An arginine on an exposed strand is the most distinctive residue of this site, offering a positive tip, a long aliphatic stem and backbone groups free to pair. The target is ferrous iron transport protein A from Verrucomicrobiales, and the binder is an antibody Fv.

Target: MPPALADHRDSGNAMTLNQVKAGCDVQIRVLSGPSCDRLRDLGFCEELRIRKISDGRNLICSICGTRMAISRELADQVFVCPVG

Starting design: VH: EVQLVESGAEVKKPGASVKVSCKASGYNFNEYHMHWVRQAPGQRLEWMGWIIPEQGHTKYSQKFQDRVTITRDTSASTAYMELSSLRSEDTAIYYCARNREFDDDDPSYQVGVVFGYWGQGTLVTVSS VL: QSALTQPASVSGSPGQSITISCTGTSSDIGDINFVSWFQQHPGKAPKLMLYDDSKRASGVSSRFSGSKSGNTASLTISGLQAEDEADYYCSSSILGVDVVFGGGTKLTVL

In silico complex, binder last:
């Protein structure tokens, strides 16, 4: 697991899954936005550890052994912190 | 080796409930969804729902959401599926299932659920 | 909830090749939705044969192969053997976590 990488934004409580670099493990802190019920239906929940796989046309992440693709709009509603 | 061992067969009357257990071993129970899938005689497999074991978060198929409850006991590495208000058409074999392992670093990554591991199945018979 | 379409039955003689199709809507099967195939003998749990459209599960004979074109996935079994007689199911993940199955195909080996 790579260490947290520096970027021009603070890596604290304001980071969304869309802002995380691919290959990083993160922990979900809060879901916030108009699509929270849909995000929970997809398996996103507080304290869940997930890995961001790629940033291609869709954001790809790994949740509990399942890889899934979500829109960047949805990813902006998932607030995370780096693990480690 | 990953193993999923389900509870024994059940015979129920219409209107009752049934609770099937699935004990997992050979892996960290909290790292994978546990899914439930059923198969009525001569019919297709039907996905019922999943649970995230560590958080207890669930999603149910629309067909079953009013009657199914999926739970777990993480200290026992065991998932449960309870189906209420049983009808004769609920006669089926009920399976727990888990995704196969993916290599998260695989650059050819593809998405989806791939049931690599299955319980032996629990026959639930609903008869008057 | 949508379902994938498979032929109800197919048959072949030992040594022949057969193909089982699995068709869905564009939202069920496409470039970003991946298909798995399962073999089920009577009284047994399903066994994963193929995943990610064409990858063989561990221990599965190279006689089993898979492909996908448009909204149709295909399972091909070459060098057909008596023990291949079973029910075959396709599945697809819809929207990443929803799972849909085909109706199943009974393969008879004559």
């Amino acid at each position: 697991m790579p260490p947290a990488l520096a970027d021009h934004r603070d890596s604290g409580n304001a980071m969304t899954l869309n802002q995380v670099k691919a290959g990083c493990d993160v922990q979900i802190r809060v879901l916030s936005g108009p699509s929270c019920d849909r995000l929970r239906d997809l398996g996103f929940c507080e304290e869940l550890r997930i890995r961001k796989i790629s940033d291609g046309r869709n954001l790809i992440c790994s949740i509990c052994g399942t890889r899934m693709a979500i829109s960047r709009e949805l990813a902006d509603q998932v607030f995370v912190c780096p693990v480690g | 080796e990953v193993q999923l061992v389900e509870s024994g067969a059940e015979v129920k009357k219409p209107g009752a409930s049934v609770k099937v257990s699935c004990k997992a071993s050979g892996y960290n129970f909290n790292e994978y969804h546990m899914h439930w899938v059923r198969q009525a005689p001569g019919q297709r497999l039907e996905w019922m729902g999943w649970i995230i074991p560590e958080q207890g978060h669930t999603k149910y198929s629309q067909k079953f959401q009013d009657r199914v409850t999926i739970t777990r006991d993480t200290s026992a590495s065991t998932a449960y599926m309870e189906l209420s208000s049983l009808r004769s058409e609920d006669t089926a074999i009920y399976y727990c299932a888990r995704n196969r392992e993916f290599d998260d670093d695989d650059p050819s990554y593809q998405v989806g659920v791939v049931f690599g591991y299955w319980g032996q199945g629990t026959l639930v018979t609903v008869s008057s | 909830q949508s379902a994938l379409t498979q032929p109800a039955s197919v048959s072949g003689s030992p040594g022949q090749s057969i193909t089982i199709s699995c068709t869905g809507t564009s939202s069920d099967i496409g470039d970003i939705n991946f298909v798995s195939w399962f073999q089920q003998h009577p009284g047994k749990a399903p066994k994963l044969m193929l995943y990610d459209d064409s990858k063989r599960a561990s221990g599965v004979s190279s006689r089993f192969s898979g492909s996908k074109s448009g909204n149709t996935a295909s399972l091909t079994i070459s060098g057909l053997q008596a023990e291949d007689e079973a029910d075959y199911y396709c599945s697809s993940s819809i929207l990443g976590v929803d799972v849909v199955f085909g109706g199943g195909t009974k393969l008879t080996v004559l």

All structures and outcomes here come from computer prediction, with nothing measured in an assay. Numbering is sequential along each chain. Binder residues carry VH or VL, and unprefixed residues are the target's. The parent is the best design so far.

That arginine is R67, and CDR-H3 runs alongside it. CDR-H1 meets the turn at C64 and G65, while CDR-H2 covers R40 through C45, where a helix ends.

## Mutant 1

The swaps are VH F102Y and Y109N with VL I32L and V97T. VH F102 rests against G65 and R67, VH Y109 against I53 and I60, and VL V97 against L42; VL I32 has no lasting contact. This variant is predicted to bind more strongly and becomes the parent, keeping all four swaps.

VH Y102 lies against T66 and R67 and hydrogen-bonds to the R67 backbone. VH N109 lets go of the isoleucines, VL T97 stays on L42, and VL L32 remains free. The new bond may help, but no swap is isolated.

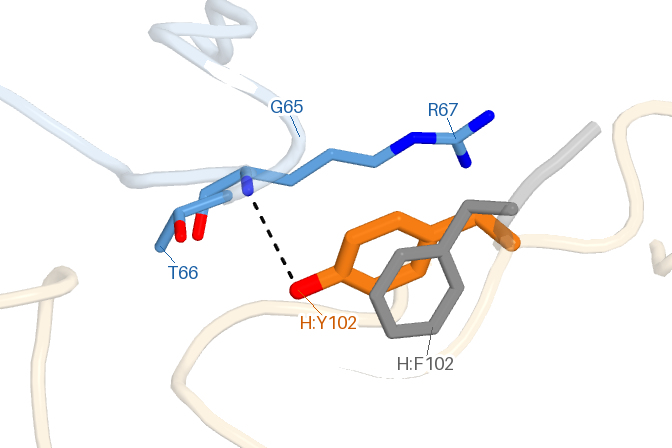
VH F102Y beside G65, T66 and R67, with the old side chain gray, the new one orange and target residues blue. Throughout, dashed lines are the polar contacts of just the one model drawn; the text counts only contacts that most of the models share.

## Mutant 2

VH E31K and H33F both sit in CDR-H1. VH E31 pairs backbones with G65. VH H33 touches I63 and C64 and hydrogen-bonds to C64 and T66. There is reason to expect much stronger binding, and both swaps pass into the new parent.

VH F33 gives up the side-chain hydrogen bonds but keeps its backbone pairing with C64 and spreads across G43, I63, C64, T66 and M68. VH K31 only grazes the turn. The larger nonpolar ring plausibly suits this mostly hydrophobic patch, although the lysine may contribute.

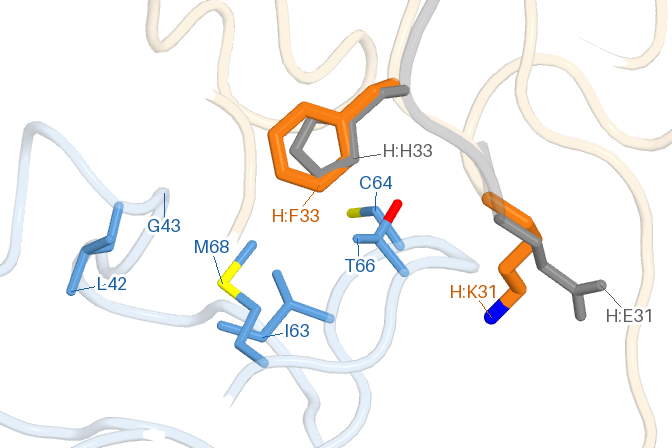
VH H33F and E31K with G43, I63, C64, T66 and M68.

## Mutant 3

VH Y32A, N99D, D104S and V113F change residues that respectively cover G65, hydrogen-bond to T66, touch I53 and brush T66. Predicted binding goes down sharply.

The model cannot place this mutant reliably, so its contacts are unknown. Losing a ring while adding charge and bulk near T66 could disrupt the fit around the turn.

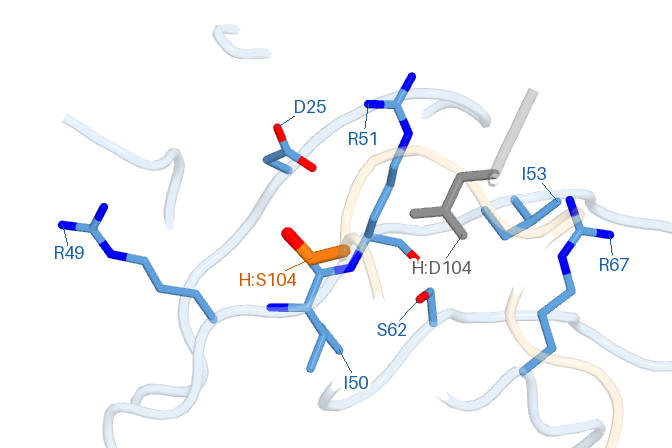
VH D104S, overlaid on the parent's pose, near R51, I53 and R67.

## Mutant 4

VH D104H replaces an aspartate touching I53, and VH V111K a valine nestled against I60, R67 and M68. Computed binding is far weaker than the parent's.

The pose moves. VH H104 finds no regular partner, VH K111 only skims R67, and VH F33 loses M68. A positive charge probably fits poorly between hydrophobic side chains and an arginine.

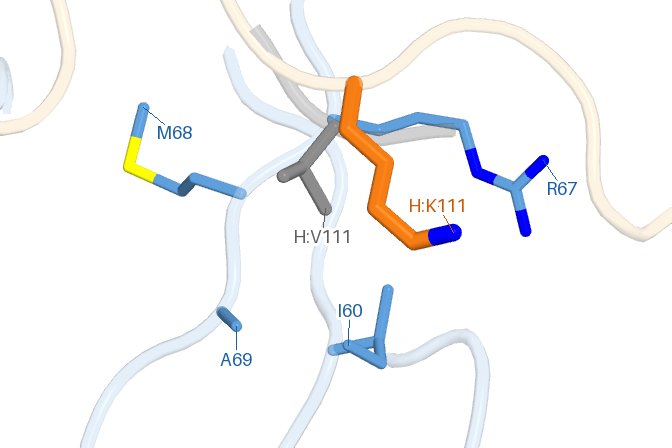
VH V111K with I60, R67, M68 and A69.

## Mutant 5

VH R100Y alters a marginal contact with G65, and VH V111A trims the valine lying against I60, R67 and M68. This variant is expected to bind about as strongly, and the parent stays.

VH Y100 remains marginal, while VH A111 keeps R67 and M68 but misses I60. VH F33 loses its backbone bond to C64, and VH N99 gains a bond to that backbone. A smaller nonpolar residue seems acceptable at VH 111.

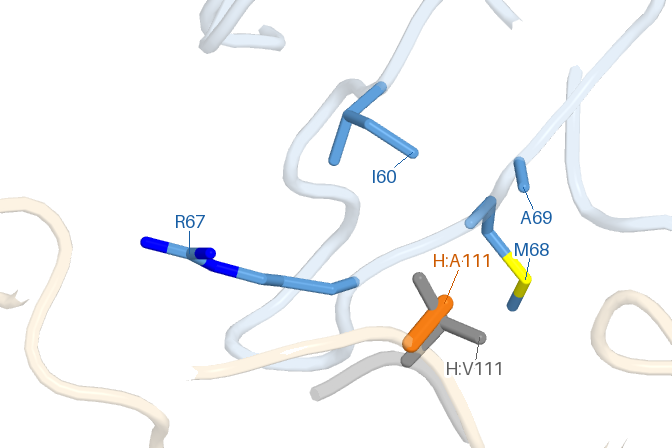
VH V111A with I60, R67, M68 and A69.

## Mutant 6

VH Y32I replaces the ring over G65, and VH G112P the glycine that pairs backbones with R67. We can expect these swaps to make binding much weaker.

No trustworthy pose emerges. Proline has no amide hydrogen and restricts the backbone, so it may prevent pairing with the strand. Losing the ring could also matter.

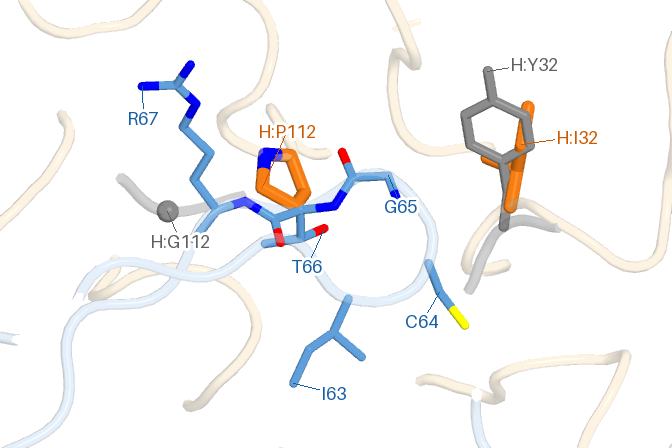
VH G112P and Y32I, overlaid on the parent's pose, with C64, G65, T66 and R67.

## Mutant 7

VH D103N neutralizes an aspartate at the fringe of R67. VL L95V shortens a leucine loosely touching R38, L42, M68 and A69. Predicted binding goes down.

VH N103 still brushes R67, and VL V95 retains only faint contact with L42 and A69. Such light contacts explain little, though removing a negative charge near R67 may carry a cost.

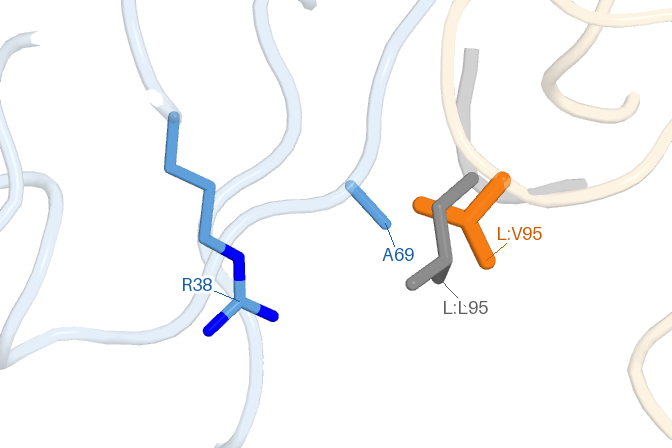
VL L95V with R38 and A69.

## Mutant 8

VH H57F replaces a histidine that hydrogen-bonds to the R40 backbone and lies against R40, G43 and C45. VH D106K reverses a charge on the edge of R67. Modelled binding is weaker than the parent's.

VH F57 keeps R40 and C45 but loses G43 and the hydrogen bond, and VH K106 has no settled contact. VH F33 loses M68 and VH I52 loses C64, though VH K31 pairs backbones with G65. The helix end may prefer a polar ring, and R67 may repel the lysine.

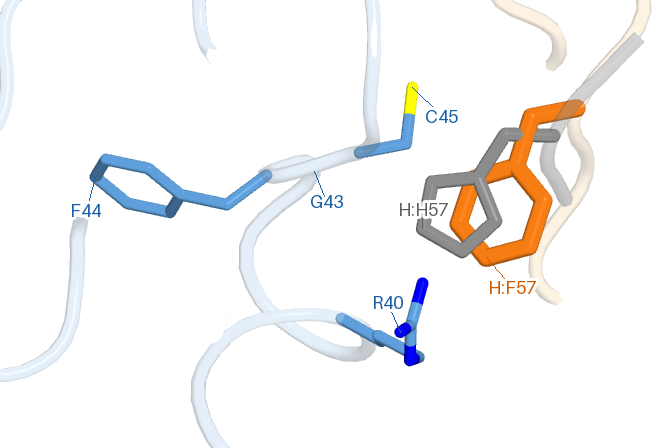
VH H57F with R40, G43, F44 and C45.

## Mutant 9

VH K59R changes the salt-bridge partner of D41, and VH V111N makes the contact with I60, R67 and M68 polar. This variant is predicted to bind far less strongly.

VH R59 preserves the bridge. VH N111 holds only R67, and VH F33 slips off G43 and M68. Asparagine is the likelier culprit, since its amide is a poor match for isoleucine and methionine.

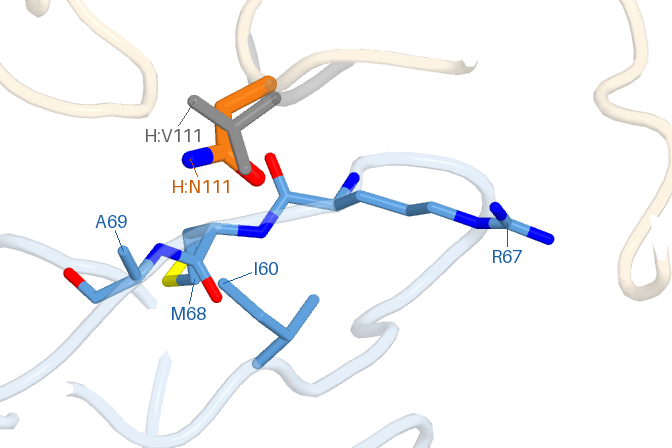
VH V111N with I60, R67, M68 and A69.

## Mutant 10

The swaps are VH F33Q, I52L, Y102F and V111I. VH F33 fills the patch around I63, and VH I52 touches G43, L48 and C64. VH Y102 meets R67, and VH V111 meets I60, R67 and M68. There is reason to expect much weaker binding.

The binder shifts. VH Q33 only grazes C64 and T66, VH L52 keeps just C64, VH F102 disengages, and VH I111 loses I60. Removing the central ring may do most of the damage, but even the conservative swaps shed contacts.

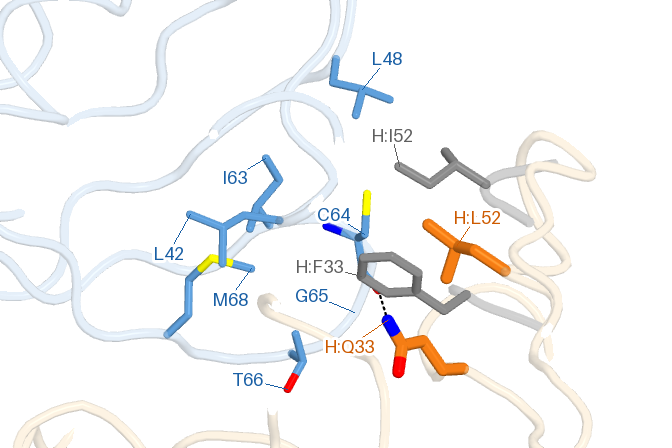
VH F33Q and I52L with L48, I63, C64, T66 and M68.

## Mutant 11

VH F33D, D104S and N109Y come with VL L95M. The old residues respectively fill the I63 patch, touch I53, brush R67 and loosely border R38, L42, M68 and A69. Predicted binding falls steeply.

The pose is too uncertain to read. Burying a carboxylate against I63 and M68 should be costly, although VH D104S also appears in mutant 3 and cannot be cleared.

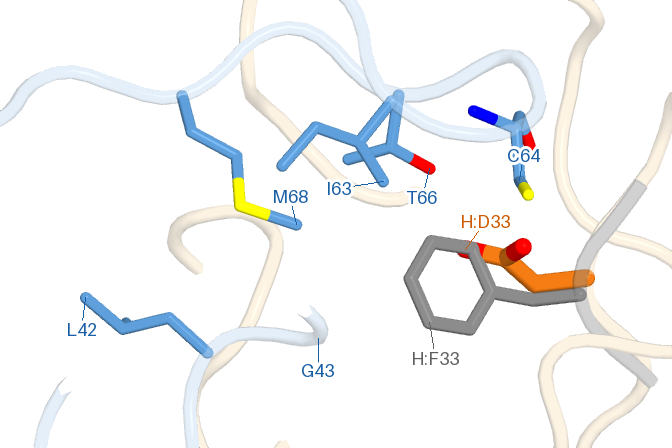
VH F33D, overlaid on the parent's pose, with G43, I63, C64 and M68.

## Mutant 12

VL I29V changes a residue with no regular target contact, and VL L95E the leucine loosely bordering R38, L42, M68 and A69. Computed binding is stronger than the parent's, so both swaps are carried forward.

VL V29 stays clear of the target, VL E95 lightly touches R38 alone, and VL T97 gains a hydrogen bond to the D41 backbone. That bond may help, as may attraction between glutamate and R38, though no salt bridge appears.

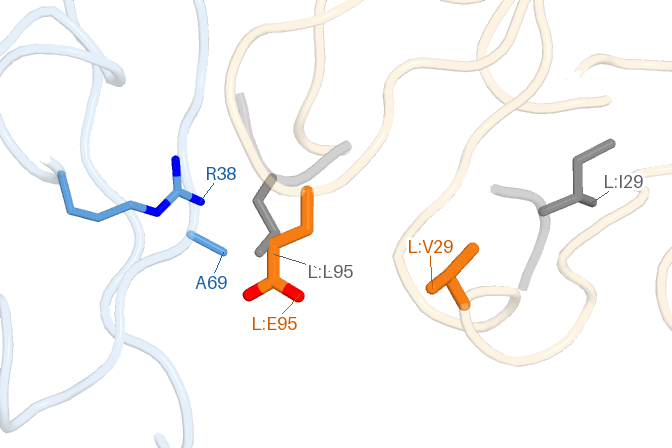
VL L95E and I29V with R38 and A69.

## Mutant 13

VH Y32N, F33I and D106W come with VL T97W. The old residues respectively cover G65, fill the I63 patch, skim R67 and bond to the D41 backbone. This variant is expected to bind far less strongly.

VH I33 keeps only its backbone bond to C64, while VL W97 reaches L42, G43, I63, T66 and M68 and loses the D41 bond. VH N32 and W106 make faint contacts, VH H57 no longer rests against R40, and VH K31 pairs with G65. Covering the patch from VL apparently fails to make up for these losses.

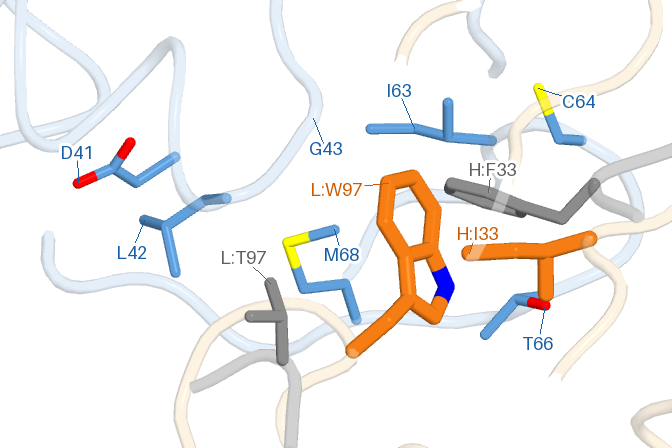
VL T97W and VH F33I with D41, L42, I63, T66 and M68.

## Mutant 14

VH Y102F removes the hydroxyl from a ring against G65 and R67, and VL G96S enlarges a glycine that grazes L42. Binding is expected to be neither stronger nor weaker, and the parent stays.

VH F102 contacts S62, G65, T66 and R67, VL S96 reaches M68, and VH D104 touches I53. The hydroxyl looks dispensable here, which cautions against crediting it for mutant 1.

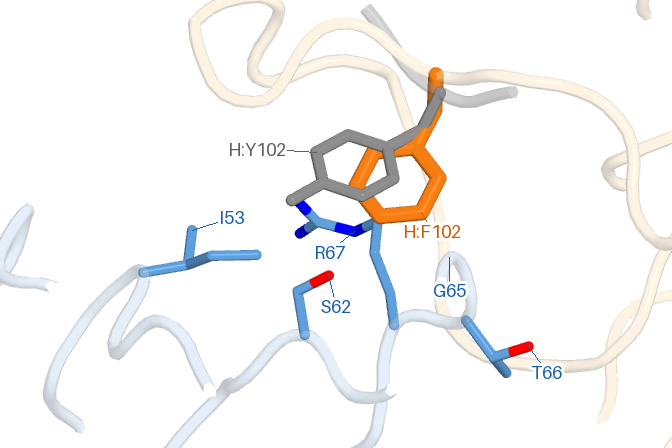
VH Y102F with S62, G65, T66 and R67.

## Mutant 15

VH Y32F alters the ring over G65, and VH E54P a residue without a lasting contact. Predicted binding stays put, so neither swap is kept.

VH F32 still covers G65, and VH P54 brushes L48. Glycine leaves its backbone exposed, and either flat ring seems able to lie against it.

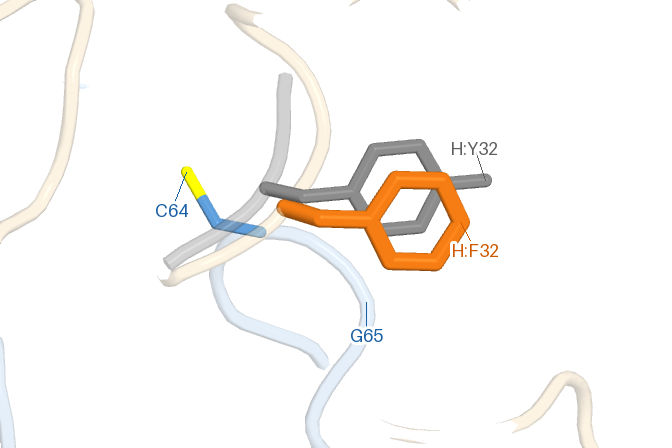
VH Y32F with C64 and G65.

## Mutant 16

VH R100M and VL L32G change peripheral residues, the first grazing G65 and the second N58 and A69. Modelled binding is on par with that of the parent, which is retained.

VH M100 still skims G65, and VL G32 loses touch. Neither side chain appears to bear much load.

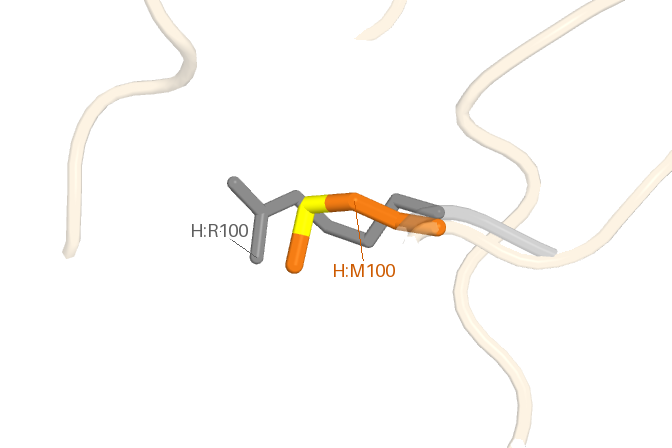
VH R100M, with no target residue close enough to be drawn.

## Mutant 17

VH Y32F, I52V and G112E come with VL L32F. The old residues respectively cover G65, touch G43, L48 and C64, pair backbones with R67, and graze N58 and A69. This variant is predicted to bind less strongly.

VH F32 keeps G65, but VH V52 holds only C64, and VL F32 has no settled contact. VH E112 loses the backbone bond, and VH V111 loses I60. Since VH Y32F is tolerated in mutant 15, suspicion falls on the shortened VH 52 and the added side chain at VH 112.

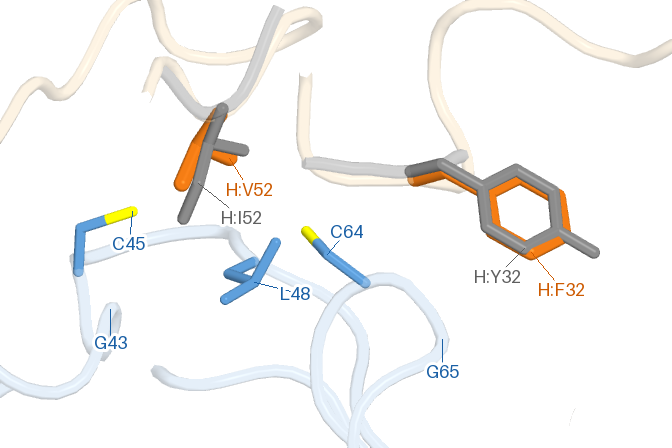
VH I52V and Y32F with G43, L48, C64 and G65.

## What the target wants

The best design is mutant 12, confidently modelled and predicted to bind far more strongly than the start. It carries VH E31K, H33F, F102Y and Y109N with VL I29V, I32L, L95E and V97T.

Final design: VH: EVQLVESGAEVKKPGASVKVSCKASGYNFNKYFMHWVRQAPGQRLEWMGWIIPEQGHTKYSQKFQDRVTITRDTSASTAYMELSSLRSEDTAIYYCARNREYDDDDPSNQVGVVFGYWGQGTLVTVSS VL: QSALTQPASVSGSPGQSITISCTGTSSDVGDLNFVSWFQQHPGKAPKLMLYDDSKRASGVSSRFSGSKSGNTASLTISGLQAEDEADYYCSSSIEGTDVVFGGGTKLTVL

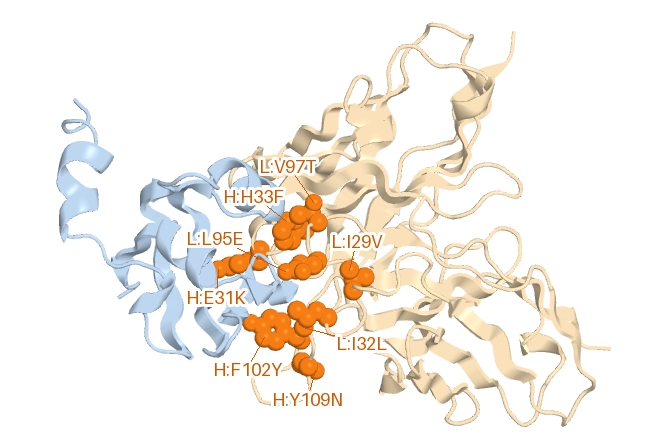
The whole final complex, target pale blue and binder pale orange, with side chains that differ from the start as orange spheres.

Because the swaps come in groups, individual preferences remain inferences. The predictions favor phenylalanine at VH 33 against I63, C64 and M68, with aromatic rings at VH 32 and 102 near G65. Along the R67 strand they favor valine or alanine at VH 111 and glycine at VH 112 for backbone pairing.

Around the helix end, they favor isoleucine at VH 52 to reach G43 and L48, histidine at VH 57 for the R40 backbone, and threonine at VL 97 for the D41 backbone. Acidic residues seem welcome near the arginines, with VH D104 bridging to R51 and VL E95 near R38. VH K31 sits close to the like-charged R49, so its own value is doubtful.

The predictions argue against giving up the ring at VH 32 or 33, placing polar or charged residues at VH 111, replacing glycine at VH 112, and adding positive charge beside R67.